The target is a putative pterin-4-alpha-carbinolamine dehydratase from Micromonosporaceae.

Target sequence: MRALFGGRAKLDYLSDALTLLNGWTREGEQIRRTLVIDDTQHAALTERVKVVADALHLRPEISRRADHTQICVGHDSTPLTEGEVLLAARIEDAYRAVAEPGDGRPN

Starting nanobody (VHH), numbered sequentially: QWQLVESGGGLVQAGGSLRLSCTASGFSVSTANVGWYRQTAGNEREWVAFILPSGLPIYADSVKGRFTISRDNAKNTVYLQMNSLKPEDTAVYYCAAKLPGMGGPSWGQGTPVTVSS

A model of the two together, with the target as the first chain:
Amino acid sequence: MRALFGGRAKLDYLSDALTLLNGWTREGEQIRRTLVIDDTQHAALTERVKVVADALHLRPEISRRADHTQICVGHDSTPLTEGEVLLAARIEDAYRAVAEPGDGRPN
Amino acid sequence: QWQLVESGGGLVQAGGSLRLSCTASGFSVSTANVGWYRQTAGNEREWVAFILPSGLPIYADSVKGRFTISRDNAKNTVYLQMNSLKPEDTAVYYCAAKLPGMGGPSWGQGTPVTVSS
């Protein structure tokens, strides 16, 4: 069966909403955000993401390689919903809070 | 041809309210992700709120509880009701829309908002 269930608006709009958040990509039923941040910012971000994800009953995966932090939401066994988009927005809020002056930046 | 036109910006005292409008032409706002961003001098444009085609509103924490995004399909317009304004809300506010299956987002030209203390 083709991807023309009376239009692609529902699938496309979730991916497109992530484009408006900037920096999120979709691969299948997972969405990913990759950030270049230092170890202090990574630790602070991880704490904040855990809190917001718990409130939404979602389980993001957070990994660290060199100066890159990667956050993945969703898994291939379940379709993406607006809940994952909401979590991505909350993660952007958490990132902004960590990247603002005074959150581990020297002055 | 599609366009987004913002209006409703201006000067307001802290604690005051403004309503921004973003009127679309060339497409229906009901089929798009429509959002509001803001930019202060010397800073990157930051996300404020957006509304999904389903009608689900999503807000940045800095504005949640104070700002409300809404959509009027008959007028093809998205609104940002800004209440309890603070001086840090001072910025140029931009409307942006992303249609399913299209390339990058479309932007309006911006409407300035100044909140005096």
């Amino acid at each position: 069966m083709r991807a023309l269930f009376g239009g692609r608006a529902k699938l496309d709009y979730l991916s497109d909403a992530l484009t408006l958040l900037n920096g999120w990509t979709r691969e299948g039923e997972q969405i990913r955000r990759t950030l270049v941040i230092d170890d202090t910012q990574h630790a602070a971000l991880t704490e904040r993401v855990k809190v917001v994800a718990d409130a939404l009953h979602l389980r993001p995966e957070i990994s660290r390689r060199a100066d890159h932090t990667q956050i993945c939401v969703g898994h291939d066994s379940t379709p993406l919903t607006e809940g994952e988009v909401l979590l991505a927005a909350r993660i952007e809020d958490a990132y902004r809070a960590v990247a603002e002056p005074g959150d581990g930046r020297p002055n | 041809q599609w366009q987004l036109v913002e209006s409703g910006g201006g000067l307001v005292q802290a604690g005051g309210s403004l309503r921004l409008s973003c009127t679309a032409s060339g497409f229906s706002v009901s089929t798009a992700n429509v959002g509001w961003y803001r930019q202060t001098a010397g800073n990157e444009r930051e996300w404020v709120a957006f509304i999904l085609p389903s009608g689900l509103p999503i807000y940045a924490d800095s504005v949640k509880g104070r700002f409300t995004i809404s959509r009027d399909n008959a007028k093809n317009t998205v609104y940002l009701q800004m209440n309890s304004l603070k001086p840090e809300d001072t910025a140029v506010y931009y409307c942006a829309a992303k249609l399913p299956g299209m390339g990058g987002p479309s932007w309006g030209q911006g409407t300035p908002v100044t909140v005096s203390s």

All structures and mutational effects here come from computation on the interface, not from experiment.

## Ser54→Gly and Pro100→Ala

The mutant combining Ser54→Gly in CDR2 with Pro100→Ala in CDR3 is a poorer predicted binder than the starting design, which remains the baseline. Ser54 originally hydrogen-bonds to target Glu82, and Pro100 rests against target Asp12. The mutant cannot be placed reliably on the target. Losing the serine hydroxyl may contribute, but the two effects cannot be separated.

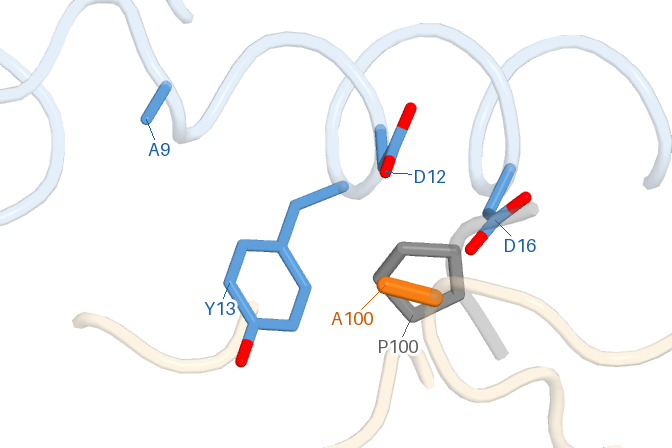
Pro100→Ala, with the old side chain in gray, the new one in orange, and target Ala9, Asp12, Tyr13 and Asp16 in blue. Only one of the repeated predictions is pictured each time, with dashes for its possible hydrogen bonds; only those that persist from model to model count as bonds in the text.

## Lys98→Tyr

Lys98→Tyr in CDR3 is computed to be unfavorable and is dropped. The lysine lies along target Asp16, Thr19 and Leu20 and forms a salt bridge with the aspartate. The mutant's binding geometry is uncertain, plausibly because a neutral ring cannot replace that charge pair.

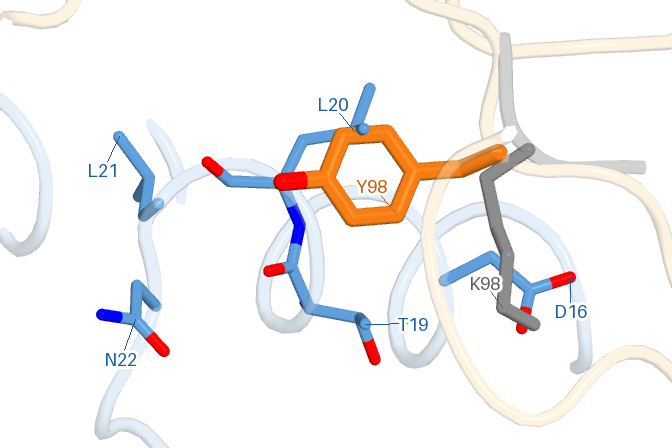
Lys98→Tyr overlaid on the baseline pose, with target Asp16, Thr19, Leu20, Leu21 and Asn22.

## Pro100→Ser

Pro100→Ser gives a better predicted binder, which becomes the baseline. Proline's contact with target Asp12 gives way to hydrogen bonds from the serine's backbone and side chain to target Asp16. Unlike proline, serine has an amide hydrogen and a hydroxyl to offer a carboxylate, which probably explains the gain.

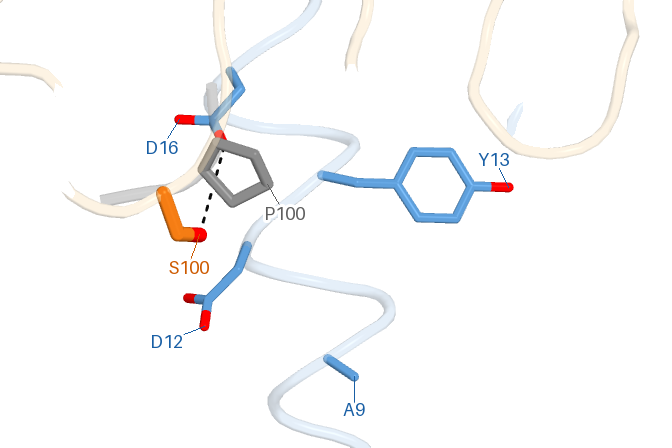
Pro100→Ser beside target Ala9, Asp12, Tyr13 and Asp16.

## Asn33→Phe

In CDR1, Asn33→Phe is computed to be strongly unfavorable and is discarded. Asn33 hydrogen-bonds to the backbone of target Tyr13 and sits against target Asp16 and Ala17. No dependable complex emerges with phenylalanine, which cannot make that bond and may be too large to lie so close to the helix.

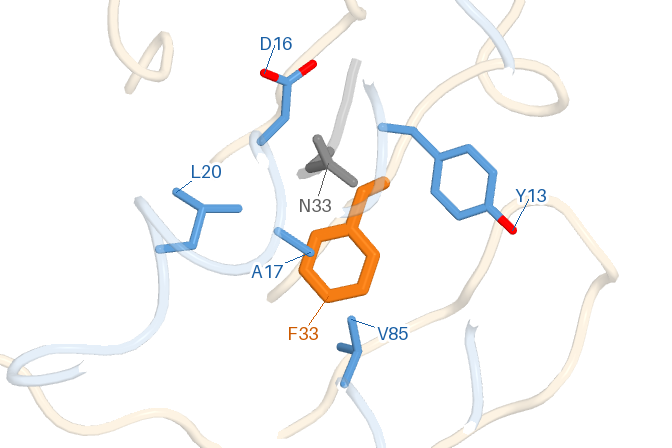
Asn33→Phe among target Tyr13, Asp16, Ala17, Leu20 and Val85.

## Pro53→Ser

With Pro53→Ser in CDR2, the nanobody is a poorer predicted binder, so proline stays. Both residues touch target Tyr13. Elsewhere, binder Asn33 shifts its packing from target Asp16 to Tyr13, and binder Phe50 reaches target Leu20. A small polar side chain may cover the tyrosine ring less well than proline's carbons do.

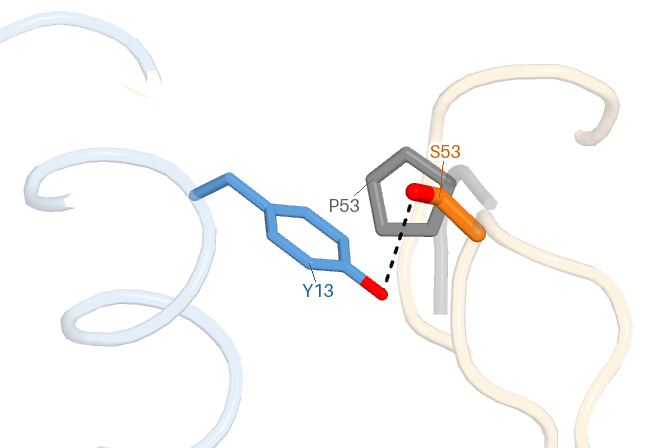
Pro53→Ser next to target Tyr13.

## Phe50→Gln and Pro105→Ile

Together, Phe50→Gln in CDR2 and Pro105→Ile in CDR3 are computed to be favorable, and both enter the baseline. Phe50 packs against target Leu21 and Val85, whereas glutamine meets target Leu20 and hydrogen-bonds to the backbone of target Ala17. Ile105 keeps proline's contacts with target Thr19 and Leu20, while binder Ser100 loses its side-chain bond to target Asp16. Glutamine's new bond is a plausible source of the gain, though neither mutation is tested alone.

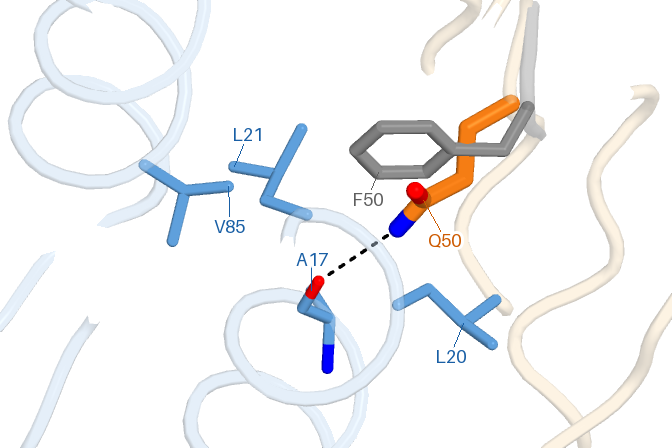
Phe50→Gln with target Ala17, Leu20, Leu21 and Val85.

## Ile58→Tyr

Ile58→Tyr in CDR2 makes a far poorer predicted binder and is not kept. Isoleucine leans on target Leu86, but the tyrosine mutant has no well-defined placement. The space beside this helix may be too tight for a long aromatic side chain.

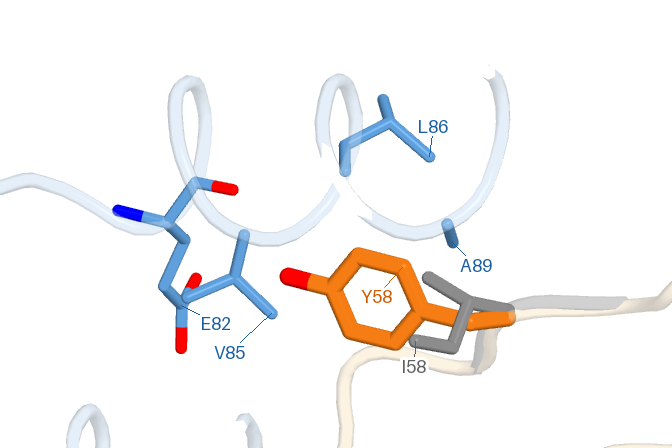
Ile58→Tyr overlaid on the baseline pose, with target Glu82, Val85, Leu86 and Ala89.

## Tyr59→Arg and Ala97→Ser

Pairing Tyr59→Arg in CDR2 with Ala97→Ser in CDR3 is computed to be roughly neutral, and the baseline stands. Position 59 hydrogen-bonds to target Arg90 through its backbone with either side chain, and position 97 only grazes target Leu20 before and after. Neither side chain seems to contribute much.

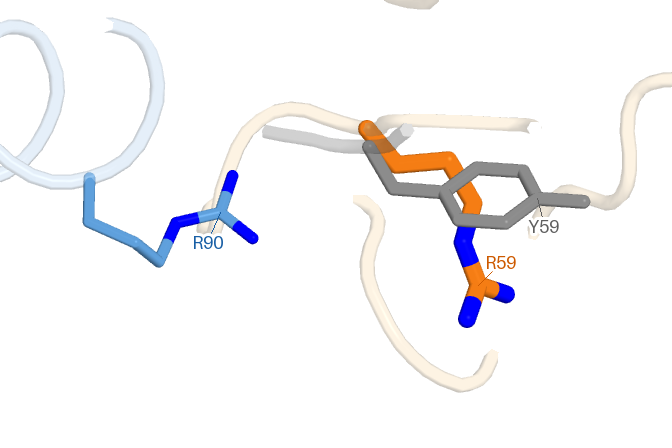
Tyr59→Arg near target Arg90.

## Pro53→Val

The Pro53→Val mutant is a better predicted binder and takes over as the baseline. Valine keeps the contact with target Tyr13, while binder Ser54 gains packing against that tyrosine and binder Gln50 against target Ala17. Given the result with serine, this position appears to prefer a nonpolar side chain, and valine may also let its neighbors settle closer.

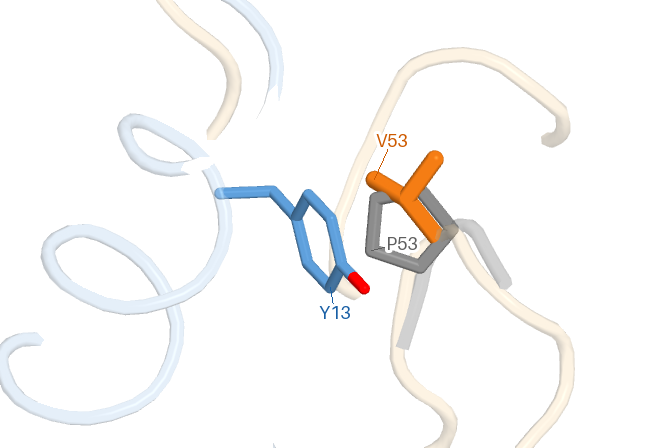
Pro53→Val next to target Tyr13.

## Ile58→Val

Ile58→Val is computed to be unfavorable, so isoleucine is retained. In the current baseline, Ile58 only brushes target Val85, Leu86 and Ala89, whereas valine packs against Leu86. These contacts do not explain the loss.

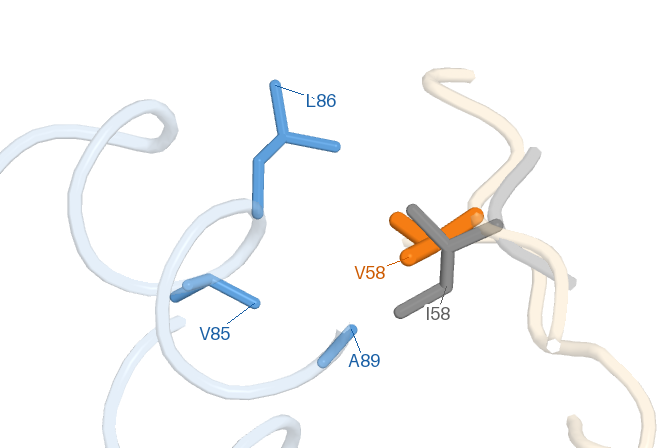
Ile58→Val facing target Val85, Leu86 and Ala89.

## Gly35→Ile

Gly35→Ile in CDR1 yields a much poorer predicted binder and is set aside. Glycine lies just within reach of target Leu20, and the mutant cannot be positioned with confidence. A branched side chain probably takes up room that the leucine needs.

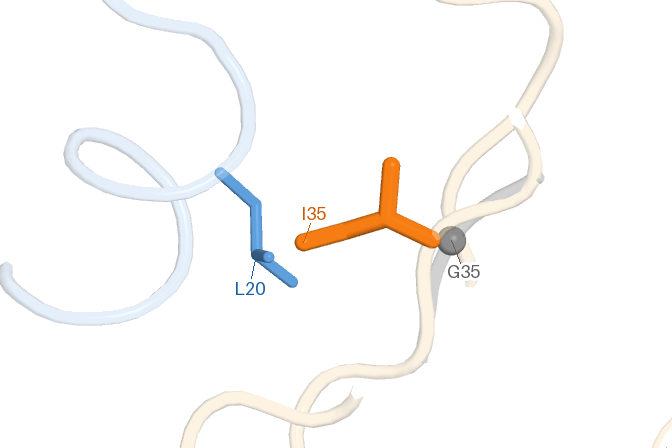
Gly35→Ile overlaid on the baseline pose, with target Leu20.

## Leu99→Gln and Ile105→Pro

The CDR3 mutations Leu99→Gln and Ile105→Pro are computed to be favorable as a pair, and both are carried forward. Position 99 stays in marginal contact with target Asp16, and the restored proline covers target Thr19 and Leu20 as isoleucine does. The contacts show neither why the pair helps nor which mutation is responsible.

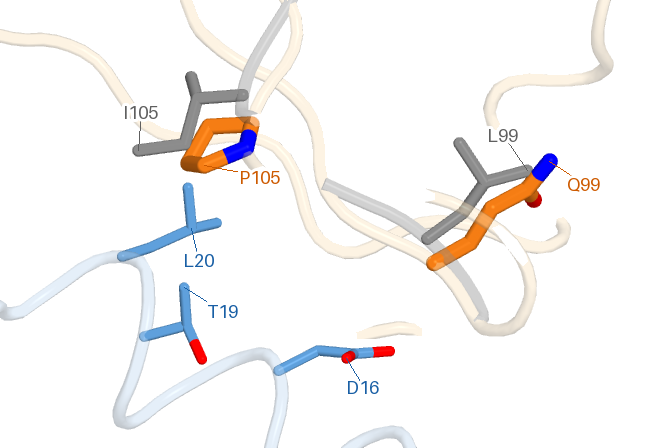
Leu99→Gln and Ile105→Pro with target Asp16, Thr19 and Leu20.

## Gln99→Asn

Gln99→Asn leaves predicted binding about the same, and the baseline keeps glutamine. Both amides merely skim target Asp16, so shortening the side chain by one carbon presumably matters little.

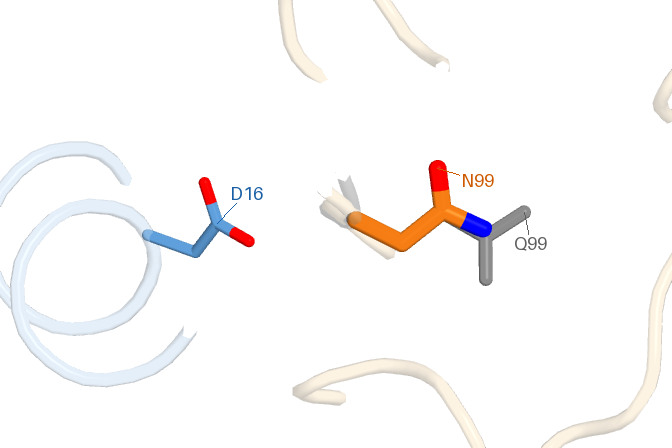
Gln99→Asn near target Asp16.

## Asn33→Met and Gln50→Val

Combining Asn33→Met with Gln50→Val is computed to be highly unfavorable, and neither is adopted. In the baseline, Asn33 and Gln50 hydrogen-bond to the target backbone at Tyr13 and Ala17, respectively. Both touch target Ala17, and Gln50 also meets target Leu20. The mutant has no reliable binding mode, perhaps because nonpolar side chains cannot supply these bonds.

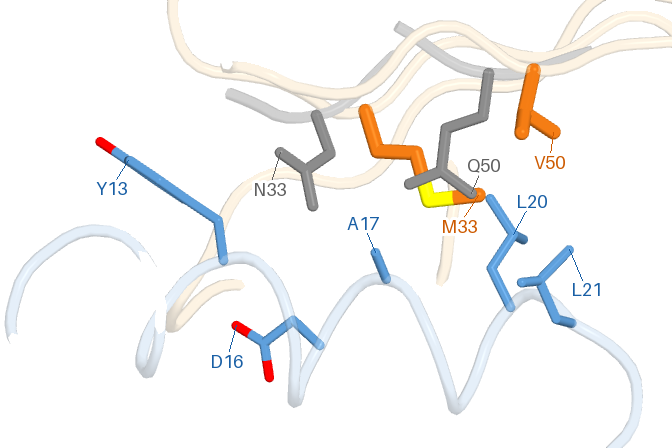
Asn33→Met and Gln50→Val with target Tyr13, Asp16, Ala17, Leu20 and Leu21.

## Ser54→Asp and Leu56→Phe

With Ser54→Asp and Leu56→Phe in CDR2, the mutant is a far poorer predicted binder, leaving the baseline unchanged. Ser54 touches target Tyr13 and hydrogen-bonds to target Glu82, against which binder Leu56 also rests. The mutant's placement is unresolved. Aspartate could repel the glutamate, and phenylalanine could crowd it.

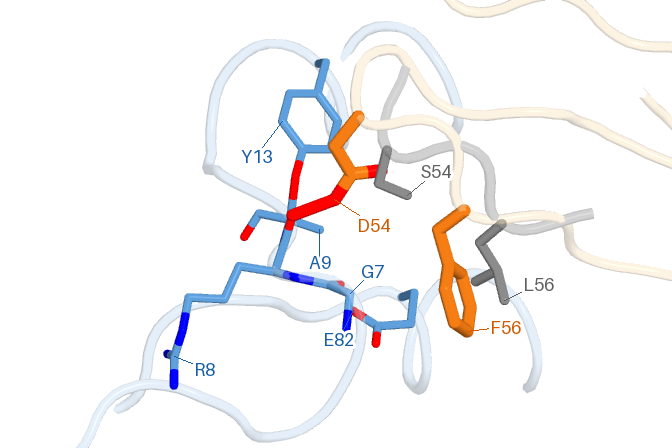
Ser54→Asp and Leu56→Phe with target Gly7, Arg8, Ala9, Tyr13 and Glu82.

## Leu52→Asn and Ser54→Leu

Leu52→Asn plus Ser54→Leu, also in CDR2, is computed to be very unfavorable and is dropped. Leu52 spans target Tyr13, Ala17 and Glu82, and binder Ser54 bonds to that glutamate. No trustworthy complex is predicted for the mutant. Exchanging the polar and nonpolar character of these positions may cost both the packing and the hydrogen bond.

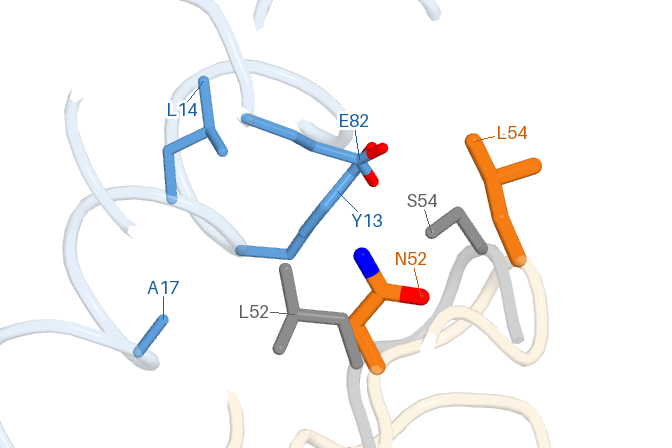
Leu52→Asn and Ser54→Leu overlaid on the baseline pose, with target Tyr13, Leu14, Ala17 and Glu82.

## Asn33→Phe and Lys98→Phe

The mutant carrying Asn33→Phe and Lys98→Phe is a much poorer predicted binder and is not kept. Its contacts are uncertain, but phenylalanine can supply neither Asn33's bond to the target Tyr13 backbone nor Lys98's salt bridge to target Asp16. Asn33→Phe alone is very costly in an earlier baseline, so it may suffice to explain this result.

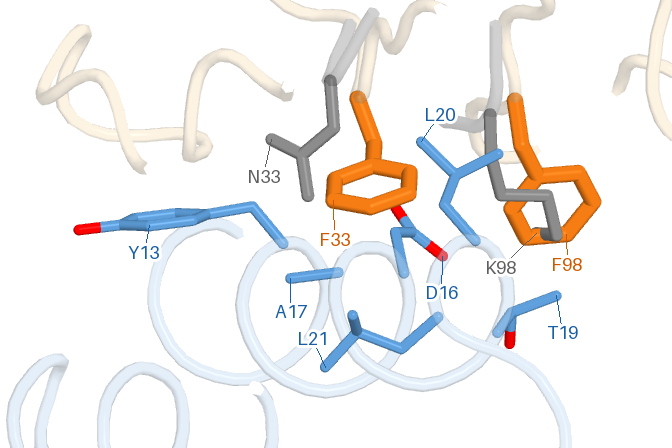
Asn33→Phe and Lys98→Phe overlaid on the baseline pose, with target Tyr13, Asp16, Ala17, Thr19, Leu20 and Leu21.

## The final design and what the target favors

The best design carries Phe50→Gln, Pro53→Val, Leu99→Gln and Pro100→Ser. It is a far better predicted binder than the starting nanobody, and its interface is modelled with confidence.

Final sequence: QWQLVESGGGLVQAGGSLRLSCTASGFSVSTANVGWYRQTAGNEREWVAQILVSGLPIYADSVKGRFTISRDNAKNTVYLQMNSLKPEDTAVYYCAAKQSGMGGPSWGQGTPVTVSS

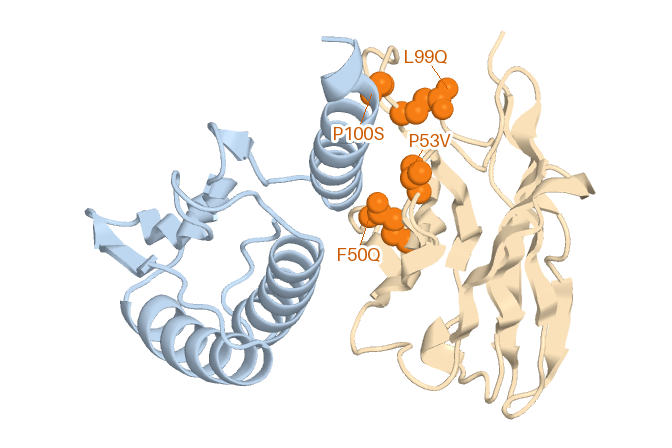
The final complex, with the target in pale blue, the binder in pale orange and side chains that differ from the start as orange spheres.

The predictions favor a binder that meets the target helix bearing Tyr13 to Leu20 with both hydrogen bonds and compact packing. The amides of binder Asn33 and Gln50 reach its backbone, while a positive Lys98 and the backbone of Ser100 engage target Asp16. Nonpolar binder residues at 52 and 53 cover target Tyr13, and binder Pro105 covers target Thr19 and Leu20.

On the other helix, the predictions favor a small hydrogen-bond donor at binder position 54 for target Glu82, and isoleucine at 58 beside target Leu86. Framework contacts, including binder Tyr37 with target Leu20, Trp47 with target Leu21 and Glu46 with target Arg96, persist but are not probed by mutation.

The changes to avoid, by these predictions, are bulk at binder positions 33 and 35, aromatic residues at 58 and 98, serine at 53 and valine at 58. Replacing Gln50, Leu52, Ser54 or Leu56 also looks risky, although that evidence comes only from paired mutations.